Sequence changes in a minibinder against a phage head completion-stabilization protein

The target is a phage head completion-stabilization protein from Gammaproteobacteria.

Target sequence: MEFIGNKSDVYASELPATDNFPALKISEFQSLFHFLSNETEAGILQQAKVSRIKVHRELVDAIAQYESLAALSKDKFGDEESGTTLYTQAVFALTASELIGIRLSSDATAEAAERQEALSSKKYHCEVQYRQAVDLLLHGQETYCFEVV

Starting binder sequence: QSRHLRFADIIERLREAARRGEDSFELFVFLYSLNRFLDEAELSLEHLEALRDELRALVAAPSRNPALRRERRRALRKAERQIRRKRRQ

Predicted starting complex, target first:
């Protein structure tokens, strides 16, 4: 494990737990998406709140069949922790994608073409991560279809 | 939407992950899907042995992600069990 050693950059904000979903720590967003280190605590928090609403709407029918995210996780994934991992990834990957989108819109005329392409690619990867996490939570379905031949 | 991967693509994906020491969410999703595929597919002994070898290399790599470590180990154990079953046939 690598010690980062920069405590001034660690944000303390959280999105509180709801009835069916755990709290989300902004410090974890910083860890998962450290390439967005220039984003402010307030900006991340606001976008995470919006993203959380979207993810909750997508999960409402699936979670209604279970007493908790942990129960859904045990049923679909065989443990109580994978569901939290997927839920956290879904909210924060969507948050990252939207924050990149805002940056692309704000800086389009000033950016070198290569930097614009890199940001667009990163945004796409964040969107894929978000969709994969939601799809697993909703359906437990395979993201991949594997073939022997 | 599902991504279609042939067996050779599965092997290449595992090799690349092991080579890079990959510790990513994308690898977690891939392994989750591979574990379900191992539950349902009828694989030849040759295919199972190729998978086991690549999974052993992957499990040997460090990972800070407990969910990823678990999925790696589960896949390896499933491949090993199926190899034993096939050798008894």
């Amino acid at each position: 494990m690598e010690f980062i050693g920069n405590k001034s950059d660690v944000y303390a904000s959280e999105l509180p737990a709801t009835d069916n979903f755990p709290a989300l720590k902004i410090s974890e967003f910083q860890s998962l998406f450290h390439f967005l280190s220039n984003e402010t605590e307030a900006g991340i928090l606001q976008q995470a709140k919006v993203s959380r609403i979207k993810v909750h709407r997508e999960l409402v029918d699936a979670i209604a069949q279970y007493e908790s995210l942990a129960a859904l996780s045990k049923d679909k994934f065989g443990d109580e922790e994978s569901g939290t991992t997927l839920y956290t990834q879904a909210v924060f990957a969507l948050t990252a994608s939207e924050l990149i989108g805002i940056r692309l819109s704000s800086d389009a005329t000033a950016e070198a073409a290569e930097r614009q392409e890199a940001l667009s690619s990163k945004k796409y990867h964040c969107e894929v991560q978000y969709r994969q996490a939601v799809d697993l939570l909703l359906h437990g379905q395979e993201t991949y279809c594997f073939e022997v031949v | 939407q599902s991504r279609h991967l042939r067996f050779a693509d599965i092997i290449e994906r595992l090799r690349e992950a092991a080579r890079r020491g990959e510790d990513s969410f994308e690898l977690f999703v891939f392994l989750y899907s591979l574990n379900r595929f191992l539950d349902e597919a009828e694989l030849s002994l040759e295919h199972l042995e190729a998978l086991r070898d690549e999974l052993r290399a992957l499990v040997a790599a460090p990972s800070r992600n407990p969910a990823l470590r678990r999925e790696r180990r589960r896949a390896l154990r499933k491949a090993e069990r199926q190899i034993r079953r096939k050798r008894r046939q």

All structures and binding outcomes described here are computed predictions, and none has been measured.

The first design carries Leu34Ile in the binder's second helix, and predicted binding is essentially unchanged. Neither it nor the starting binder can be placed on the target with confidence, so there are no contacts to compare. The starting sequence remains the baseline, on which further changes are made.

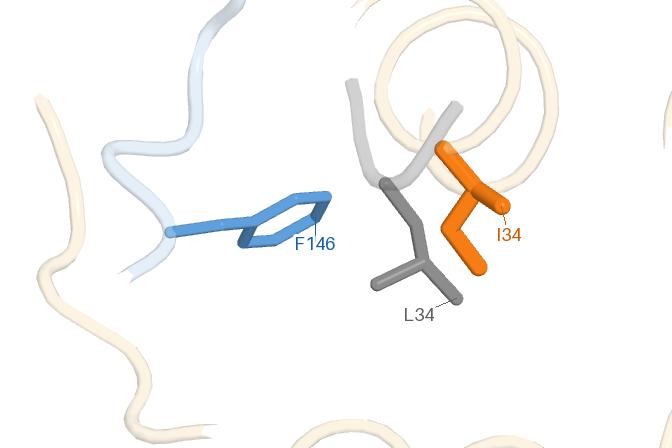
Leu34Ile is shown with target Phe146, with the old side chain in gray, the new one in orange and the target in blue. Throughout, dashed lines are the polar contacts of just the one model drawn; the text counts only contacts that most of the models share.

Ala67Gln, in the binder's fourth helix, is predicted to strengthen binding. The binder now takes a defined position, in which Gln67 lies against target Ser120, Ser121 and Tyr124 and hydrogen bonds to Ser121 and the backbone of Glu117. Its amide probably offers an anchor that the alanine methyl cannot. This design becomes the baseline.

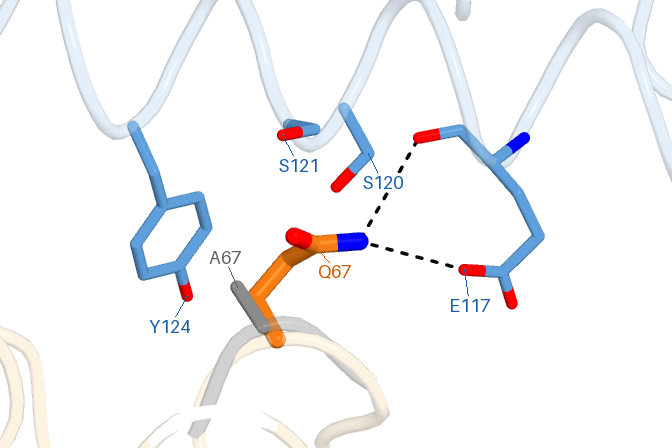
Ala67Gln is shown with target Glu117, Ser120, Ser121 and Tyr124, with the old binder overlaid on the new pose.

With Phe7Leu/Phe30Met, in the first and second helices, predicted binding is far weaker. In the baseline, binder Phe7 makes a backbone hydrogen bond with target Glu147, and Phe30 rests against target Tyr144 and Phe146. The altered binder has no reliable placement. Lost aromatic packing is a plausible cause, though the changes cannot be separated, and both are dropped.

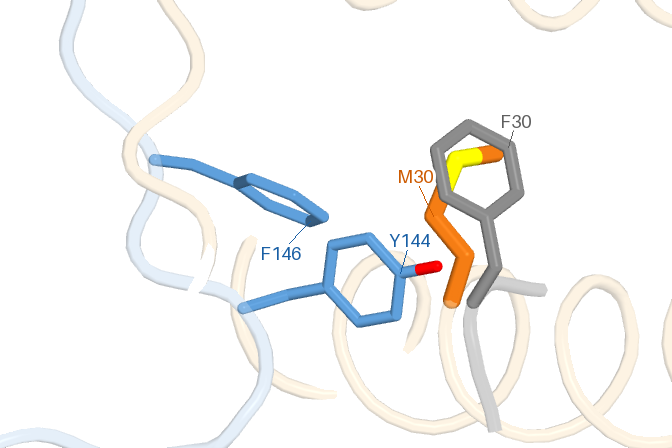
Phe30Met is shown with target Tyr144 and Phe146.

Tyr32Leu, in the second helix, is predicted to boost binding. The tyrosine lies against target His125 and Val128, whereas the leucine meets Leu86 as the binder shifts. Binder Phe25 moves from target Tyr124, Glu127 and Val128 to Leu86 and Gln89, and binder Phe7 gains contact with target Val148. The smaller nonpolar side chain appears to let the helix seat better, and it is kept.

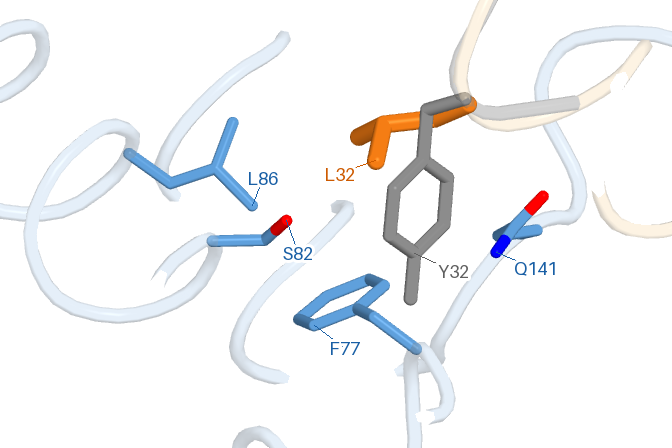
Tyr32Leu is shown with target Phe77, Ser82, Leu86 and Gln141, with the old binder overlaid on the new pose.

The Arg3Thr/Glu71Arg design is predicted to bind far more tightly. At binder loop position 3, either residue touches target Tyr144 and pairs with the backbone of Thr143 and Cys145. In the fourth helix, Glu71 holds a negative charge near target Asp79, whereas Arg71 forms a salt bridge with it and a hydrogen bond to target Ser82. Binder Arg70 also gains a salt bridge to target Glu81, and binder Phe37 reaches target Glu147. Replacing repulsion with attraction is the likeliest explanation, although neither change is tested alone. Both enter the baseline.

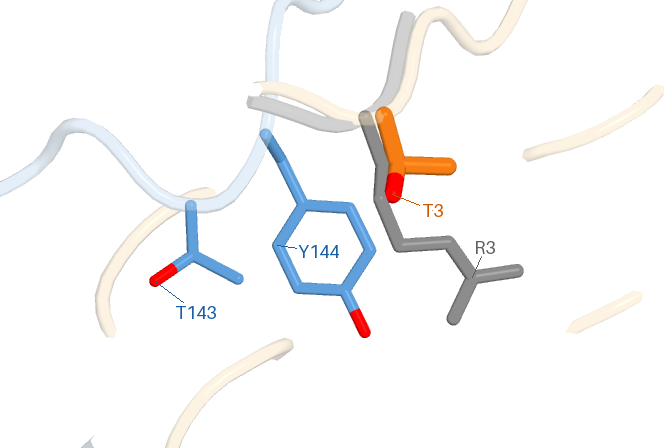
Arg3Thr is shown with target Thr143 and Tyr144.

Thr3Arg/Asp39Glu/Arg71Glu is predicted to weaken binding. Binder position 3 again keeps its contacts, and position 39, in the second helix, has no lasting contact with either side chain. Glu71 gives up the bonds to target Asp79 and Ser82 and brings like charges together again, consistent with an electrostatic penalty. The baseline stands.

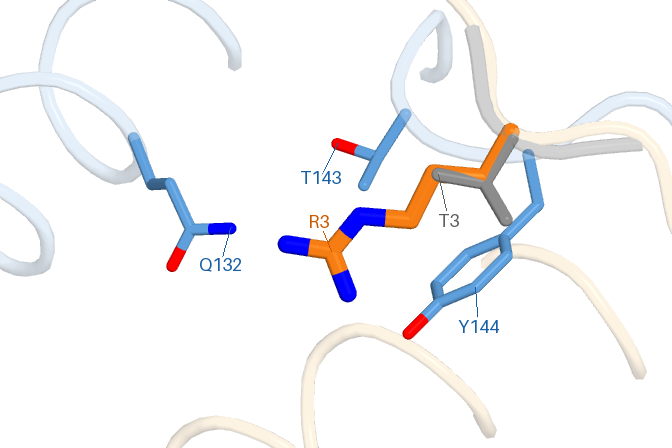
Thr3Arg is shown with target Gln132, Thr143 and Tyr144.

Leu32Tyr/Gln67Pro is predicted to diminish binding sharply. Binder Leu32 contacts target Phe77 and Leu86, and its backbone hydrogen bonds to Gln141. Tyrosine keeps Phe77 but otherwise turns to Leu136 and the backbone of Gly140. Binder Gln67 by now rests on target Thr85, which proline only grazes. The bulky ring may fit poorly, and proline, lacking a backbone amide hydrogen, may disturb the fourth helix. Neither is kept.

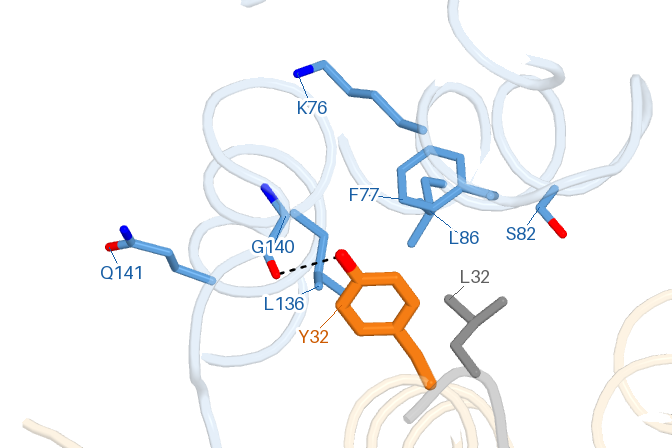
Leu32Tyr is shown with target Lys76, Phe77, Ser82, Leu86, Leu136, Gly140 and Gln141.

Ala41Thr, in the loop after the second helix, leaves predicted binding about the same. Both side chains merely brush target Val148. Binder Phe7 loses a backbone hydrogen bond with target Val149, and binder Leu43 loses contact with Val148, suggesting some tolerance at the very end of the target chain. The change is not adopted.

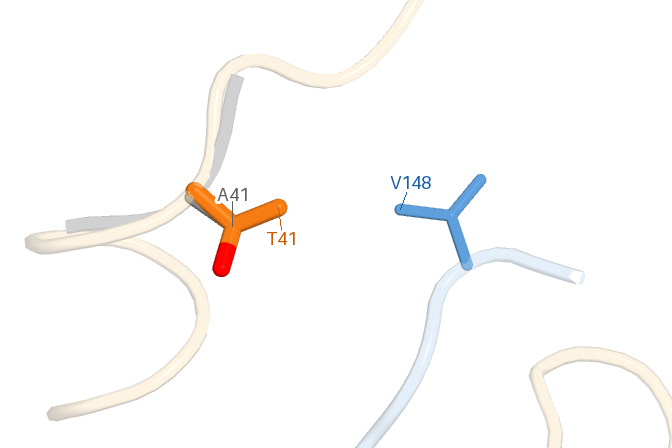
Ala41Thr is shown with target Val148.

With Arg70Phe, in the fourth helix, predicted binding is weaker. The salt bridge to target Glu81 gives way to a glancing contact, and binder Arg74 no longer lies against target Asp79. An uncharged ring seems a poor partner for this acidic patch, and arginine stays.

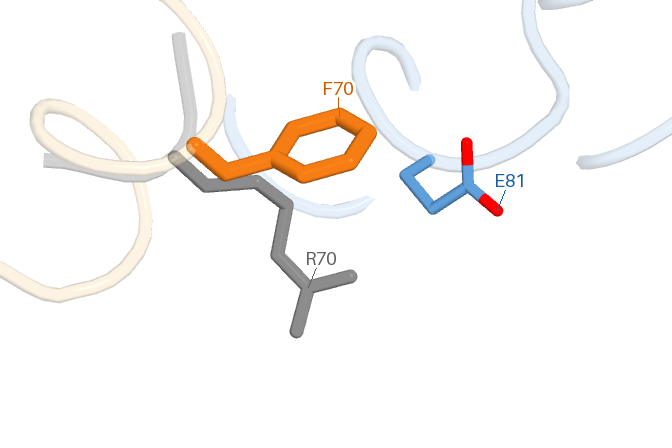
Arg70Phe is shown with target Glu81.

The Arg70Tyr design is also predicted to bind more weakly than the baseline. Tyrosine only skims target Asp79 and Glu81. Although its hydroxyl can in principle donate a hydrogen bond, it apparently does not make up for the lost salt bridge, and the change is discarded.

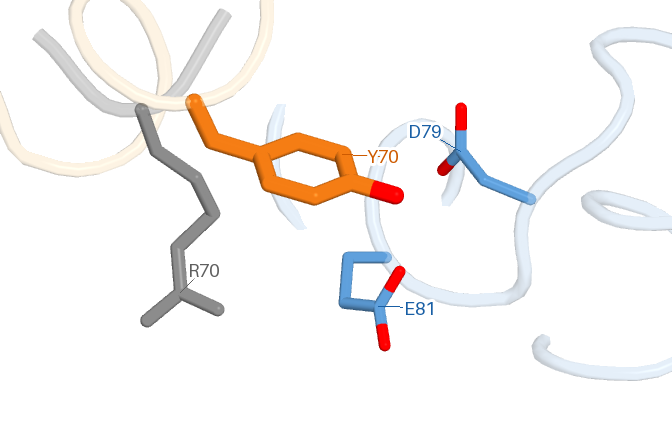
Arg70Tyr is shown with target Asp79 and Glu81.

Arg70Lys has no appreciable effect on predicted binding. Like arginine, lysine forms a salt bridge with target Glu81. Set beside the aromatic replacements, this suggests that the position needs a positive charge on a long, flexible side chain more than it needs arginine itself. The baseline retains Arg70.

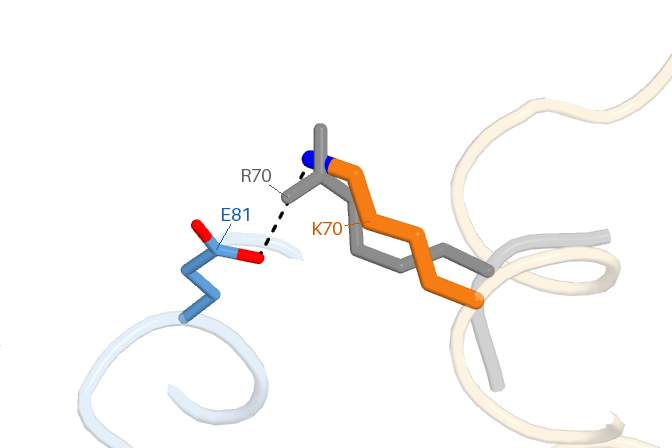
Arg70Lys is shown with target Glu81.

Phe25Thr, in the second helix, is predicted to weaken binding greatly. The phenylalanine spans target helices, touching Leu86 and Gln89 on one side and Gln129 and Ala133 on the other. With threonine, the binder can no longer be positioned reliably. A short polar side chain presumably cannot fill this space, which marks Phe25 as a likely anchor. It is retained.

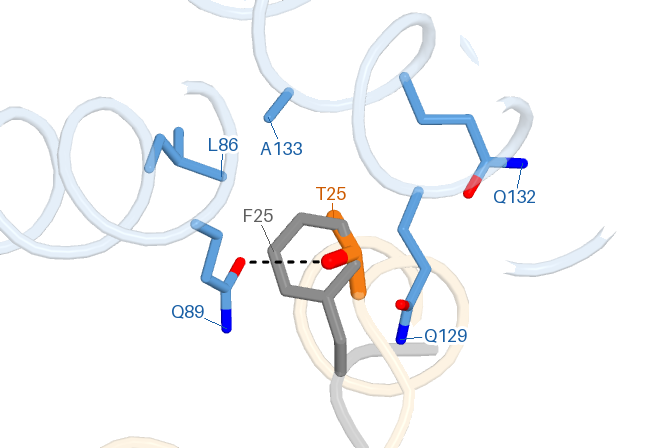
Phe25Thr is shown with target Leu86, Gln89, Gln129, Gln132 and Ala133.

For Arg64Ser, in the loop before the fourth helix, predicted binding is much as before. The arginine leans on target Phe3, while serine makes no persistent contact. That interaction therefore seems dispensable, but removing it brings no benefit and the baseline is unchanged.

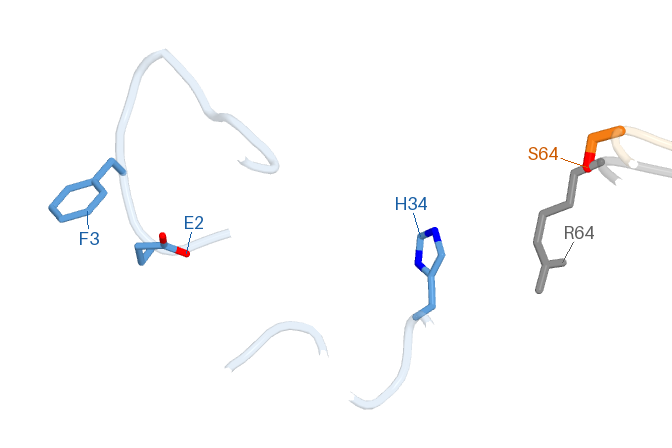
Arg64Ser is shown with target Glu2, Phe3 and His34.

The Ile10Tyr/Leu32Phe design is predicted to bind far more weakly. In the first helix, Tyr10 preserves the contact with target Phe146 and adds a hydrogen bond to the Glu147 backbone. Phe32 keeps target Phe77 but trades Leu86 and Gln141 for Leu136. Despite new contacts elsewhere, binder Phe7 loses its backbone bond with target Glu147 and its contact with Val148. Phe32 behaves much like Tyr32, hinting that rings fit badly here, though Tyr10 may share the responsibility. Both are dropped.

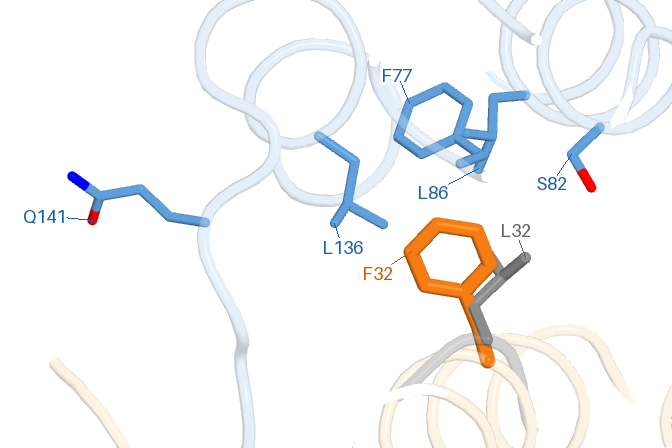
Leu32Phe is shown with target Phe77, Ser82, Leu86, Leu136 and Gln141.

Ser2Val/Asn65Leu, both in binder loops, makes little difference to predicted binding. Ser2 hydrogen bonds to the backbone of target Glu142, whereas valine sits against Tyr144 and Cys145, perhaps an even exchange. Position 65 has only marginal contact with the target's Leu32 in either form. Neither change is carried forward.

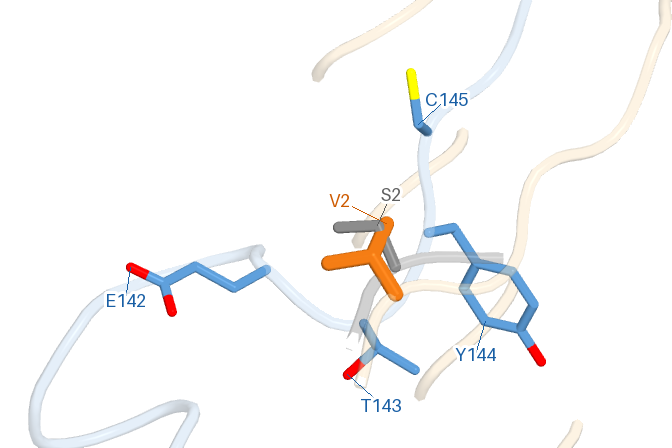
Ser2Val is shown with target Glu142, Thr143, Tyr144 and Cys145.

Phe28Val/Ser33Phe, both in the second helix, is predicted to diminish binding severely. Phe28 covers target Ser82, Thr85 and Leu86, but valine scarcely reaches Thr85. Ser33 fits against target Tyr144 and Phe146 and bonds through its backbone to Gln141, whereas phenylalanine meets Leu136, Glu142 and Tyr144. Binder Glu26 also loses its hydrogen bond to target Gln129. A gap at one position, crowding at the other, or both could be responsible. The baseline stands.

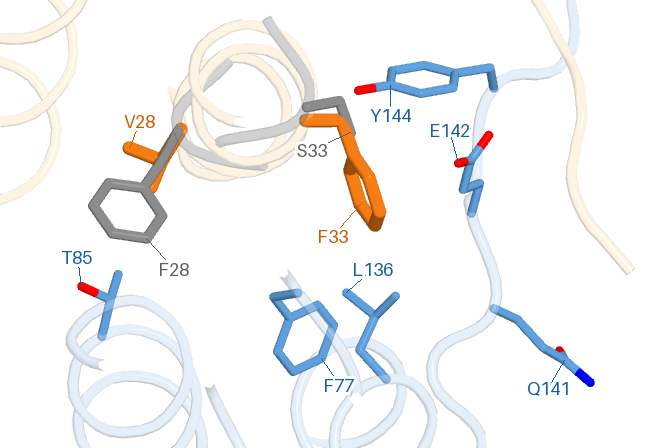
Ser33Phe and Phe28Val are shown with target Phe77, Thr85, Leu136, Gln141, Glu142 and Tyr144, with the old binder overlaid on the new pose.

With Leu5Ile/Phe30Leu/Arg70Lys, predicted binding is weaker. Position 5, in the binder's strand, keeps its backbone pairing, and both it and position 30 still contact target Tyr144 and Phe146. Lys70, tolerated alone, here loses the salt bridge to target Glu81. Binder Phe7 parts from target Val148 and Val149, and binder Leu32 from target Leu86. The reshaped side chains may subtly alter the fit, but the contacts do not single out a cause. None is kept.

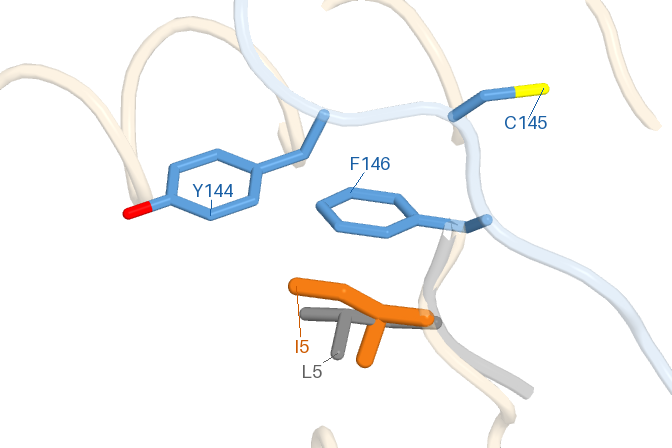
Leu5Ile is shown with target Tyr144, Cys145 and Phe146.

Leu5Phe/Leu68Tyr/Arg71Gln is predicted to strengthen binding. Phe5 maintains the backbone pairing with target Cys145 and Glu147 and presents a ring to Tyr144 and Phe146. In the fourth helix, Tyr68 hydrogen bonds to target Gln89, where leucine has no stable contact. Gln71 gives up the bonds to target Asp79 and Ser82 but adds no negative charge. Binder Val29 gains contact with target Tyr144, while binder Ser2 and Thr3 lose hydrogen bonds to target Glu142 and Thr143. The new aromatic residues may outweigh these losses, though no change is isolated. All three join the baseline.

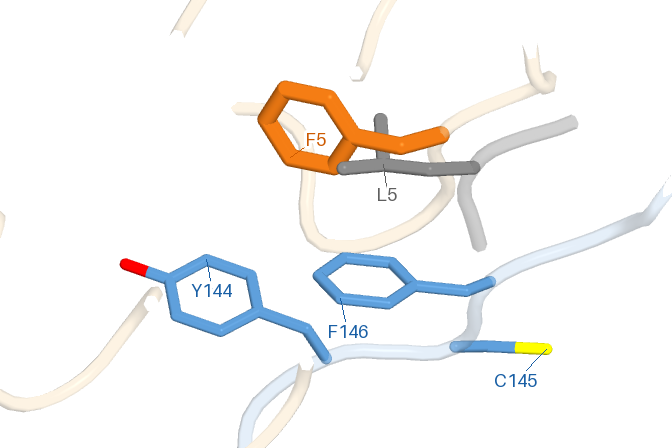
Leu5Phe is shown with target Tyr144, Cys145 and Phe146.

The Phe28Asn/Tyr68Leu design is predicted to bind much more weakly. Asn28 keeps only a slight touch on target Thr85, losing Ser82 and Leu86, and Leu68 forfeits the hydrogen bond to target Gln89. Restored contacts at binder Ser2 and Thr3 do not compensate. Both designs lacking Phe28 fare badly, which suggests that its ring matters, although each carries a second change. The baseline is retained.

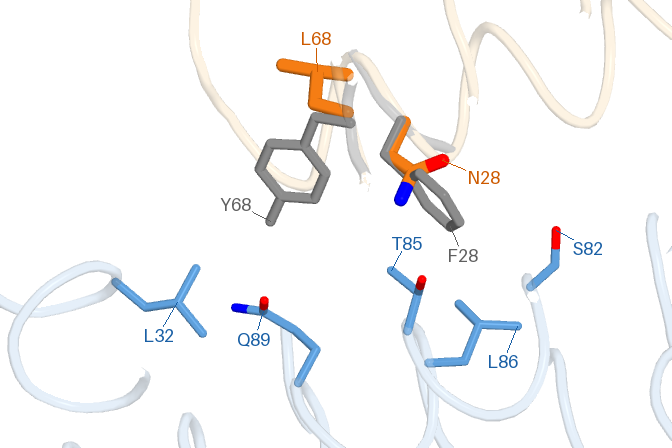
Phe28Asn and Tyr68Leu are shown with target Leu32, Ser82, Thr85, Leu86 and Gln89.

The best design overall carries Arg3Thr/Leu5Phe/Tyr32Leu/Ala67Gln/Leu68Tyr/Glu71Gln. It has a confidently modelled interface and is predicted to bind far more tightly than the starting binder.

Final binder sequence: QSTHFRFADIIERLREAARRGEDSFELFVFLLSLNRFLDEAELSLEHLEALRDELRALVAAPSRNPQYRRQRRRALRKAERQIRRKRRQ

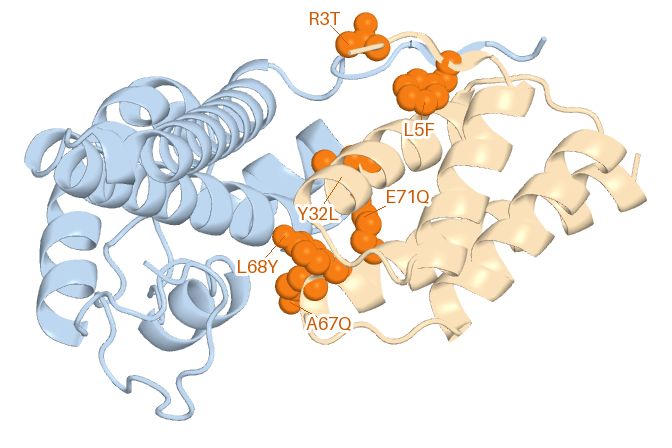
The final complex is shown with the target in pale blue, the binder in pale orange and side chains that differ from the start as orange spheres.

The predictions favor a binder that pairs with the target's C-terminal strand and covers its aromatic side chains. Binder positions 3, 5 and 7 supply backbone hydrogen bonds to target Cys145 and Glu147, while binder Phe5, Ile10, Val29, Phe30, Leu34 and Phe37, with the small Ser33, gather around target Tyr144 and Phe146. Against the target's helices, the favored binder residues are large aromatics at 25 and 28 and leucine at 32, all meeting target Leu86. Nearby, binder Glu26 hydrogen bonds to target His125 and Gln129, binder Tyr68 bonds to target Gln89, and binder Gln67 rests on target Thr85.

Opposite target Asp79 and Glu81, the predictions favor positive charge, with arginine or lysine at binder position 70 and further salt bridges from Arg74. Position 71 can be arginine or glutamine. Single changes argue against a small polar residue at 25, an aromatic at 70 and tyrosine at 32. Combined changes argue, less directly, against an acid at 71, proline at 67, bulky rings at 10, 32 or 33, and smaller replacements for the phenylalanines at 7, 28 and 30.